The binder covered a mostly helical face of a Fic family protein from Enterococcus. Nonpolar and aromatic side chains filled the middle of this face, with loops and charged residues around its edges. The binder was a 65-residue minibinder made of two helices joined by a loop.

Target sequence: MDIFKEEEVLGGVYLRYGDTSSLTDQIVAVLDKLNQVSWSEISLEETIPLFSDLIAKLWLIHPFREGNTRTIIRFAGLFANAKGFPLNSKFLRDHANYVRKSLVLYCVEEAPEKVIS

Starting binder: MSKIEKDIGKLGLYGFILAMALAFLSFAKNSSGRKKKREKAEKILEEMSPFLDEALEKIKKERKK

A model of the two together, with the target as the first chain:
């Protein structure tokens, strides 16, 4: 299966992927970067693009067989609230198809090898 | 690397950043205005969605072969 069939965000065929032992290391690396940022010392204008980039990279790892977008949205909301910049995660959940489409396009550019054919 | 690969990744990343920015803005301190801000945010996403759809269609066509 490839990520183009997941692009049927209009029709809903989920992406399949295989597990690799490196997924854990990749996840830990992104989480470490998230925790290293001094979020309280940067502006909202700086927070939004930086946090979004790290969340998109986390999604890109695609560690779950399904529900990666829902999981990343929930994580983003919980992390943002813990760091004191609350995120309206319900807005993101209500627009999850848009979110997934944008992240699929991001995947094509950043990790074309993950696009299964 | 190629400008095309960067441009495609920028559209996807910026499309995601737009949704994130709107989610931050719709959680404004003034909760009495939250619904109106959410409605504006939803309009902006709906205006952006066709550009994402067009890009996805181009990728789908290129990978058909």
């Amino acid at each position: 299966m490839d990520i183009f069939k997941e692009e049927e965000v209009l029709g809903g065929v989920y992406l399949r992927y295989g597990d690799t032992s490196s997924l854990t290391d990749q996840i830990v690396a992104v989480l470490d970067k998230l925790n290293q940022v001094s979020w309280s010392e940067i502006s909202l204008e700086e927070t939004i693009p930086l946090f979004s980039d790290l969340i998109a990279k986390l999604w890109l790892i695609h560690p779950f067989r399904e529900g990666n977008t829902r999981t990343i949205i929930r994580f983003a909301g919980l992390f943002a609230n813990a760091k004191g910049f609350p995120l309206n995660s319900k807005f993101l959940r209500d627009h999850a198809n848009y979110v997934r489409k944008s992240l699929v396009l991001y995947c094509v550019e950043e990790a074309p090898e993950k696009v299964i054919s | 690397m190629s400008k095309i690969e960067k441009d495609i990744g920028k559209l996807g990343l910026y499309g995601f950043i737009l949704a994130m920015a709107l989610a931050f803005l719709s959680f404004a301190k003034n909760s009495s205005g939250r619904k109106k801000k959410r409605e504006k945010a939803e309009k902006i996403l709906e205006e952006m969605s066709p550009f994402l759809d067009e890009a996805l269609e181009k990728i789908k066509k290129e990978r058909k072969k």

The structures and outcomes described here were all computed, and nothing said about binding was measured. Each step made one or two substitutions in the incumbent, the best design up to that point, and was ranked against it.

The first step combined Leu52Lys and Glu57Thr in the second helix, and ranked far lower. The variant had no reliable placement on the target. Leu52 had rested against the target's Tyr98 and Ser102, whereas Glu57 had no lasting contact. A charge in that sheltered position was the likelier problem, though the substitutions were not tested apart.

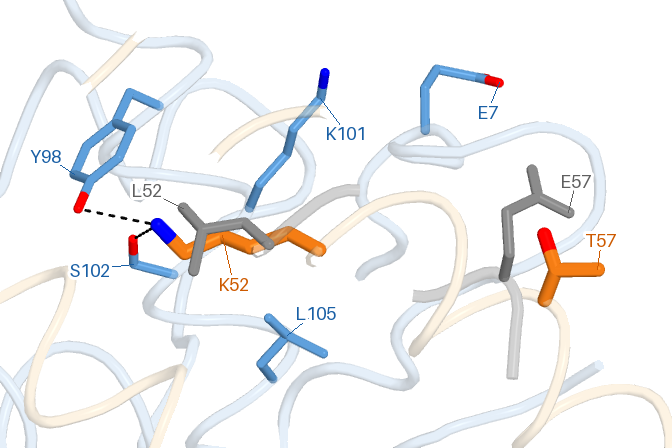
Leu52Lys and Glu57Thr with target Tyr98, Lys101, Ser102 and Leu105; old side chains are gray, new ones orange and target residues blue. Throughout, dashed lines are the polar contacts of just the one model drawn; the discussion ignores those that don't recur across predictions.

Met20Arg with Ala41Ser also ranked far lower, leaving the binding mode uncertain. Met20, in the first helix, had reached among the target's Phe51, Ser52, Leu87 and Leu92, and Ala41, in the second, had touched its Phe91. Both substitutions put polar groups on greasy surface, and arginine would be especially costly to bury.

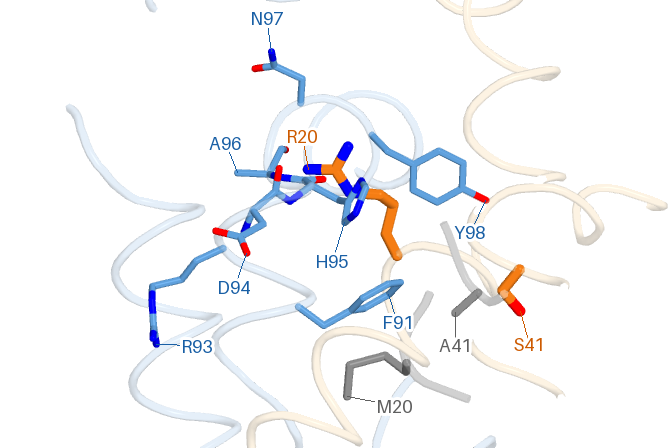
Met20Arg and Ala41Ser, overlaid on the earlier pose, with target Phe91, Asp94, His95 and Tyr98.

Ala23Phe, made alone, dropped the design far down the ranking. No dependable complex emerged. Ala23 had nestled against the target's Leu87, Asn88 and Leu92, close enough for a hydrogen bond between its backbone and that of Asn88. So near an approach probably left no room for a ring.

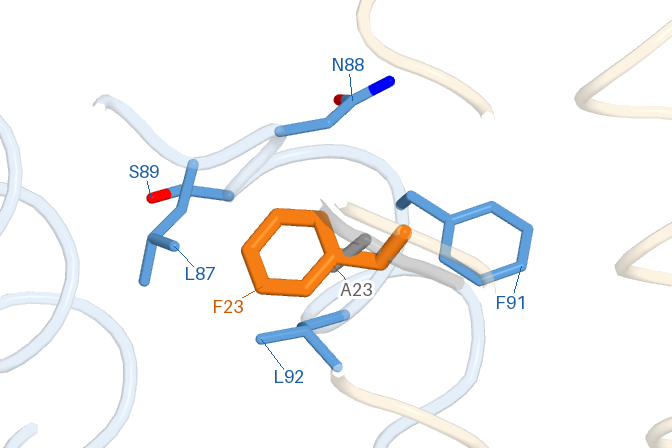
Ala23Phe with target Leu87, Asn88, Phe91 and Leu92.

Phe27Met and Leu56Glu together ranked about level with the incumbent, which stayed. In the binder's loop, methionine kept phenylalanine's contacts with target Pro86 and Asn88 and added Leu87. Glu56 gave up target Val104 and Leu105 but stayed against Lys101 and reached Leu10. Smaller gains and losses elsewhere may have balanced out.

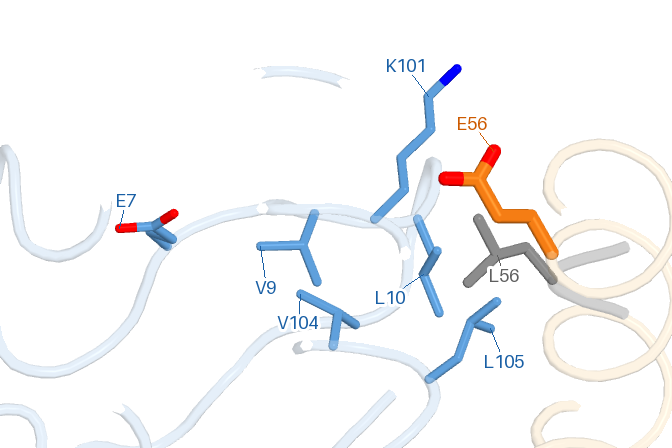
Leu56Glu with target Leu10, Lys101, Val104 and Leu105.

Next came Leu45Pro, which ranked far lower and could not be docked with confidence. Leu45 had lain against the rings of the target's Phe91, His95 and Tyr98. Proline lacks both leucine's reach and the amide hydrogen that a helix needs, so it probably harmed the packing and the second helix alike.

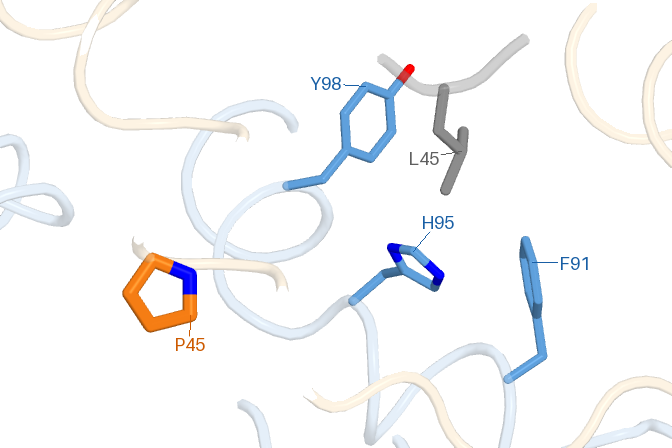
Leu45Pro, overlaid on the earlier pose, with target Phe91, His95 and Tyr98.

A far lower rank followed Ala19Arg with Leu56Ala, and the binder's position became unclear. Ala19 had sat against the target's Tyr98, and Leu56 against its Lys101, Val104 and Leu105. Arginine may have crowded the tyrosine, or alanine may have left too little side chain at 56.

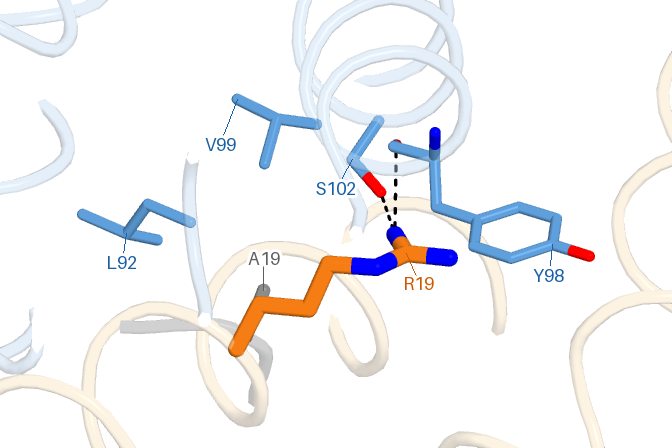
Ala19Arg with target Leu92, Tyr98, Val99 and Ser102.

With Glu5Leu and Asp53Lys, the design ranked lower. Leu5 only grazed the target's Val108 and Glu109, where glutamate had made no regular contact. The binder's Asp53 had formed a salt bridge with target Lys101, while Lys53 found no steady partner. Trading that attraction for a like charge plausibly contributed to the decline.

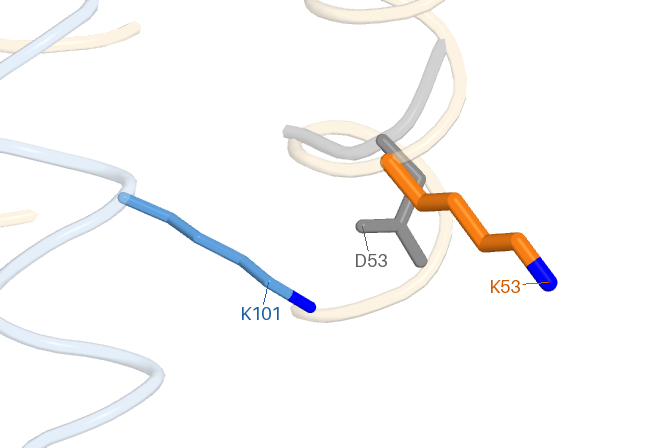
Asp53Lys with target Lys101.

The pair Gly15Asp and Ser26Ala ranked far lower, without a trustworthy model of the complex. In the first helix, Gly15 had hydrogen-bonded through its backbone to the target's Tyr98, and Ser26 had bonded to its Asn88. Aspartate brought bulk and charge to a close contact, and alanine removed a hydroxyl. Either could have been responsible.

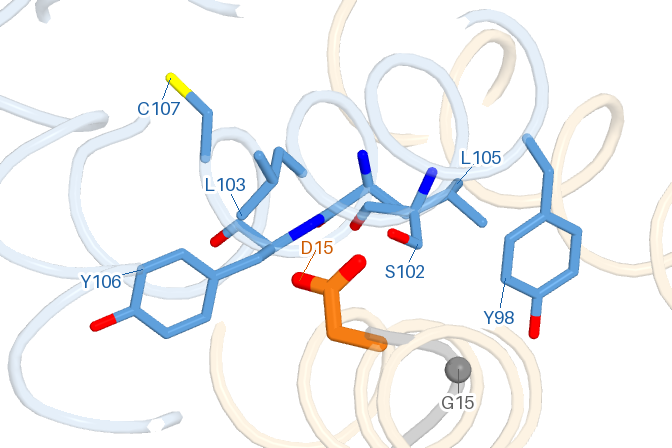
Gly15Asp, overlaid on the earlier pose, with target Tyr98, Ser102, Leu103 and Tyr106.

Gly15Ala with Ser26Thr ranked higher and became the incumbent. The hydrogen bonds to target Tyr98 and Asn88 both survived. Elsewhere, the binder's Ile8 met target Leu105, and its Ser49 lost a bond to target Lys101. Alanine stabilizes helices better than glycine, and threonine keeps a hydroxyl, so both may have suited their sites, but neither could be credited alone.

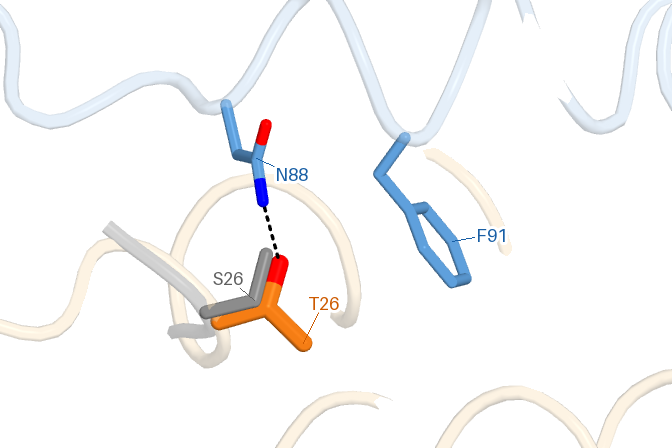
Ser26Thr with target Asn88 and Phe91.

Leu22Tyr and Leu52Met left the design ranked far below the new incumbent. Tyr22 still lay on the target's Phe91, and Met52 touched Tyr98, Lys101, Ser102 and Leu105 just as leucine had. Only the contact between binder Leu56 and target Lys101 disappeared, which hardly explained so large a fall.

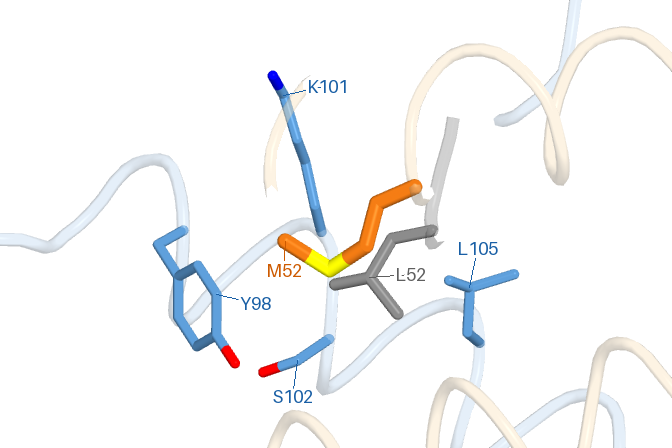
Leu52Met with target Tyr98, Lys101, Ser102 and Leu105.

Substituting Gly9Asn and Ala41Ile likewise gave a far lower rank. Gly9, in the first helix, had only brushed the target, whereas asparagine pressed against target Tyr106 and hydrogen-bonded to its backbone. Ile41 kept alanine's contact with target Phe91. The interface gained contacts, so these did not account for the result, although the larger side chains may have strained the fit.

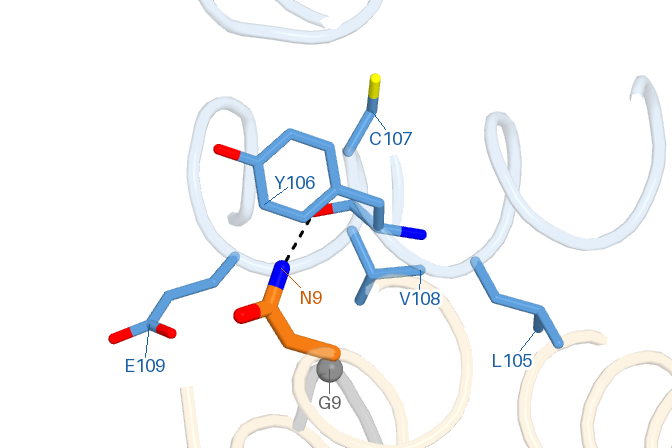
Gly9Asn with target Leu105, Tyr106 and Glu109.

Ala19Gln, paired with Glu42Asp, ranked far lower and yielded no convincing placement. Glu42, in the second helix, had leaned on the target's His95 and hydrogen-bonded to it, a reach that the shorter aspartate might not match. Glutamine, like arginine earlier, put a long polar side chain where Ala19 met target Tyr98. Both results suggested limited space there, though each involved a second substitution.

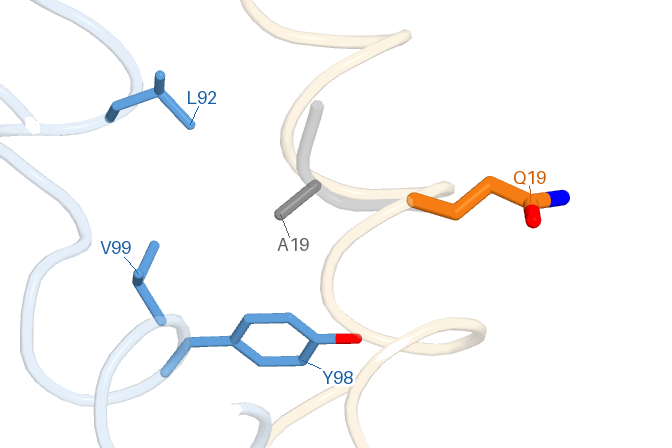
Ala19Gln, overlaid on the earlier pose, with target Leu92, Tyr98 and Val99.

The ranking scarcely moved for Phe16Leu with Met20Phe, and neither was kept. Leu16 held on to the target's Ser52, Ala56 and Leu103 and added Ser102, but lost Ile55 and Val99. Phe20 kept target Phe51 and Leu92, left Ser52, and reached Ile55 and Ala76. This nonpolar patch apparently accepted a ring from either binder position.

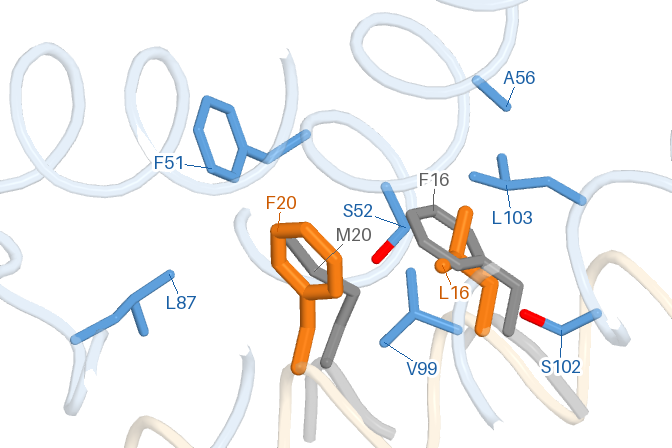
Phe16Leu and Met20Phe with target Phe51, Ser52, Ala56, Val99 and Leu103.

Ile17Arg and Leu56Ile raised the design's rank, and both were carried forward. Ile17, in the first helix, had only skimmed the target's Ile48 and Ser52, whereas arginine formed a salt bridge with the target's Asp53. Ile56 touched target Leu10, Lys101 and Leu105, as leucine had in the incumbent. The new charge pair was the likelier source of the gain, but was not tested separately.

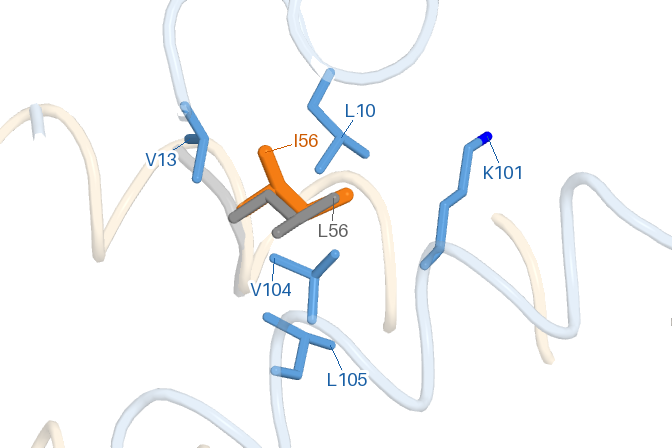
Leu56Ile with target Leu10, Lys101 and Leu105.

On its own, Ile8Ala ranked higher and took over as the incumbent. Ile8, early in the first helix, had rested on the target's Leu105, while alanine made only glancing contact with Leu105 and Tyr106. Less contact did not readily explain the improvement. Alanine may have steadied the helix or eased crowding.

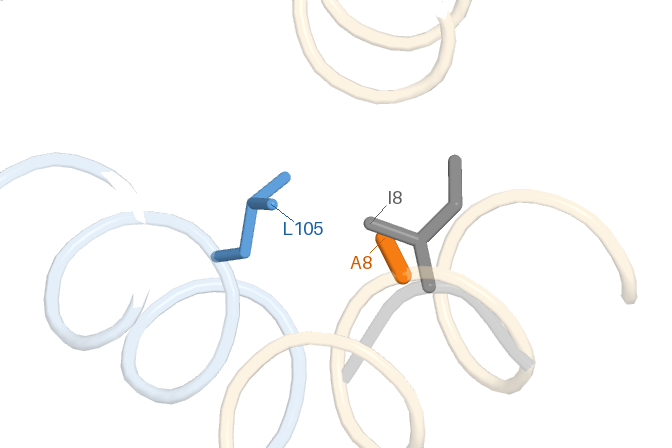
Ile8Ala with target Leu105.

Phe16Leu, this time alone, ranked about the same and was not adopted. Leucine again kept the target's Ser52, Ala56 and Leu103 while losing Ile55 and Val99, with small rearrangements nearby. A smaller nonpolar side chain therefore seemed sufficient here, even without a ring at binder position 20.

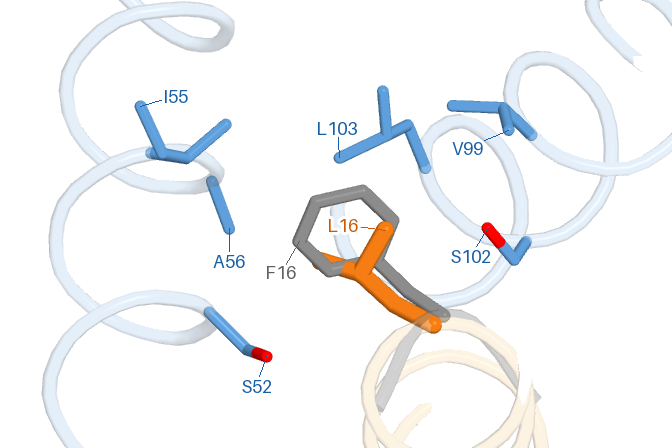
Phe16Leu with target Ser52, Ile55, Ala56, Val99 and Leu103.

The best design overall carried Ile8Ala, Gly15Ala, Ile17Arg, Ser26Thr and Leu56Ile. It ranked far higher than the starting binder, and its interface was predicted with confidence.

Final binder: MSKIEKDAGKLGLYAFRLAMALAFLTFAKNSSGRKKKREKAEKILEEMSPFLDEAIEKIKKERKK

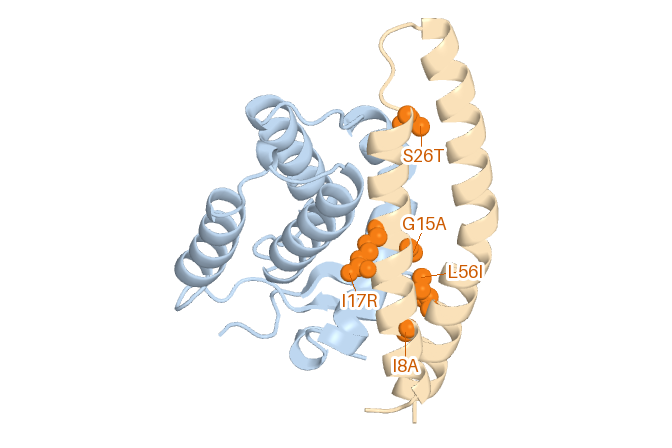
The whole final complex, with the target pale blue, the binder pale orange and side chains that differ from the start as orange spheres.

For this target, the predictions favored a nonpolar center. Binder positions 16, 20 and 24 covered the surface formed by target Ile48, Phe51, Ile55, Leu87, Leu92 and Leu103. Phenylalanine or leucine served at 16, methionine at 20 (or phenylalanine alongside Leu16), and phenylalanine at 24, which was never varied. Leucines at 22, 45 and 52 covered target Phe91, His95, Tyr98 and Leu105. Small residues suited the close approaches, with alanine favored at 8 and 23 and, on the evidence of paired substitutions, at 15, 19 and 41.

Around the rim, the favored design matched polar partners: binder Arg17 with target Asp53, binder Asp53 with target Lys101, binder Thr26 with target Asn88, and binder Glu42 with target His95. The clearest things to avoid were a bulky residue at 23 and proline at 45. Paired substitutions also argued against charges at 15, 20 and 52, long polar side chains at 19, and a positive charge at 53. Extra contacts alone were a poor guide to a higher predicted rank.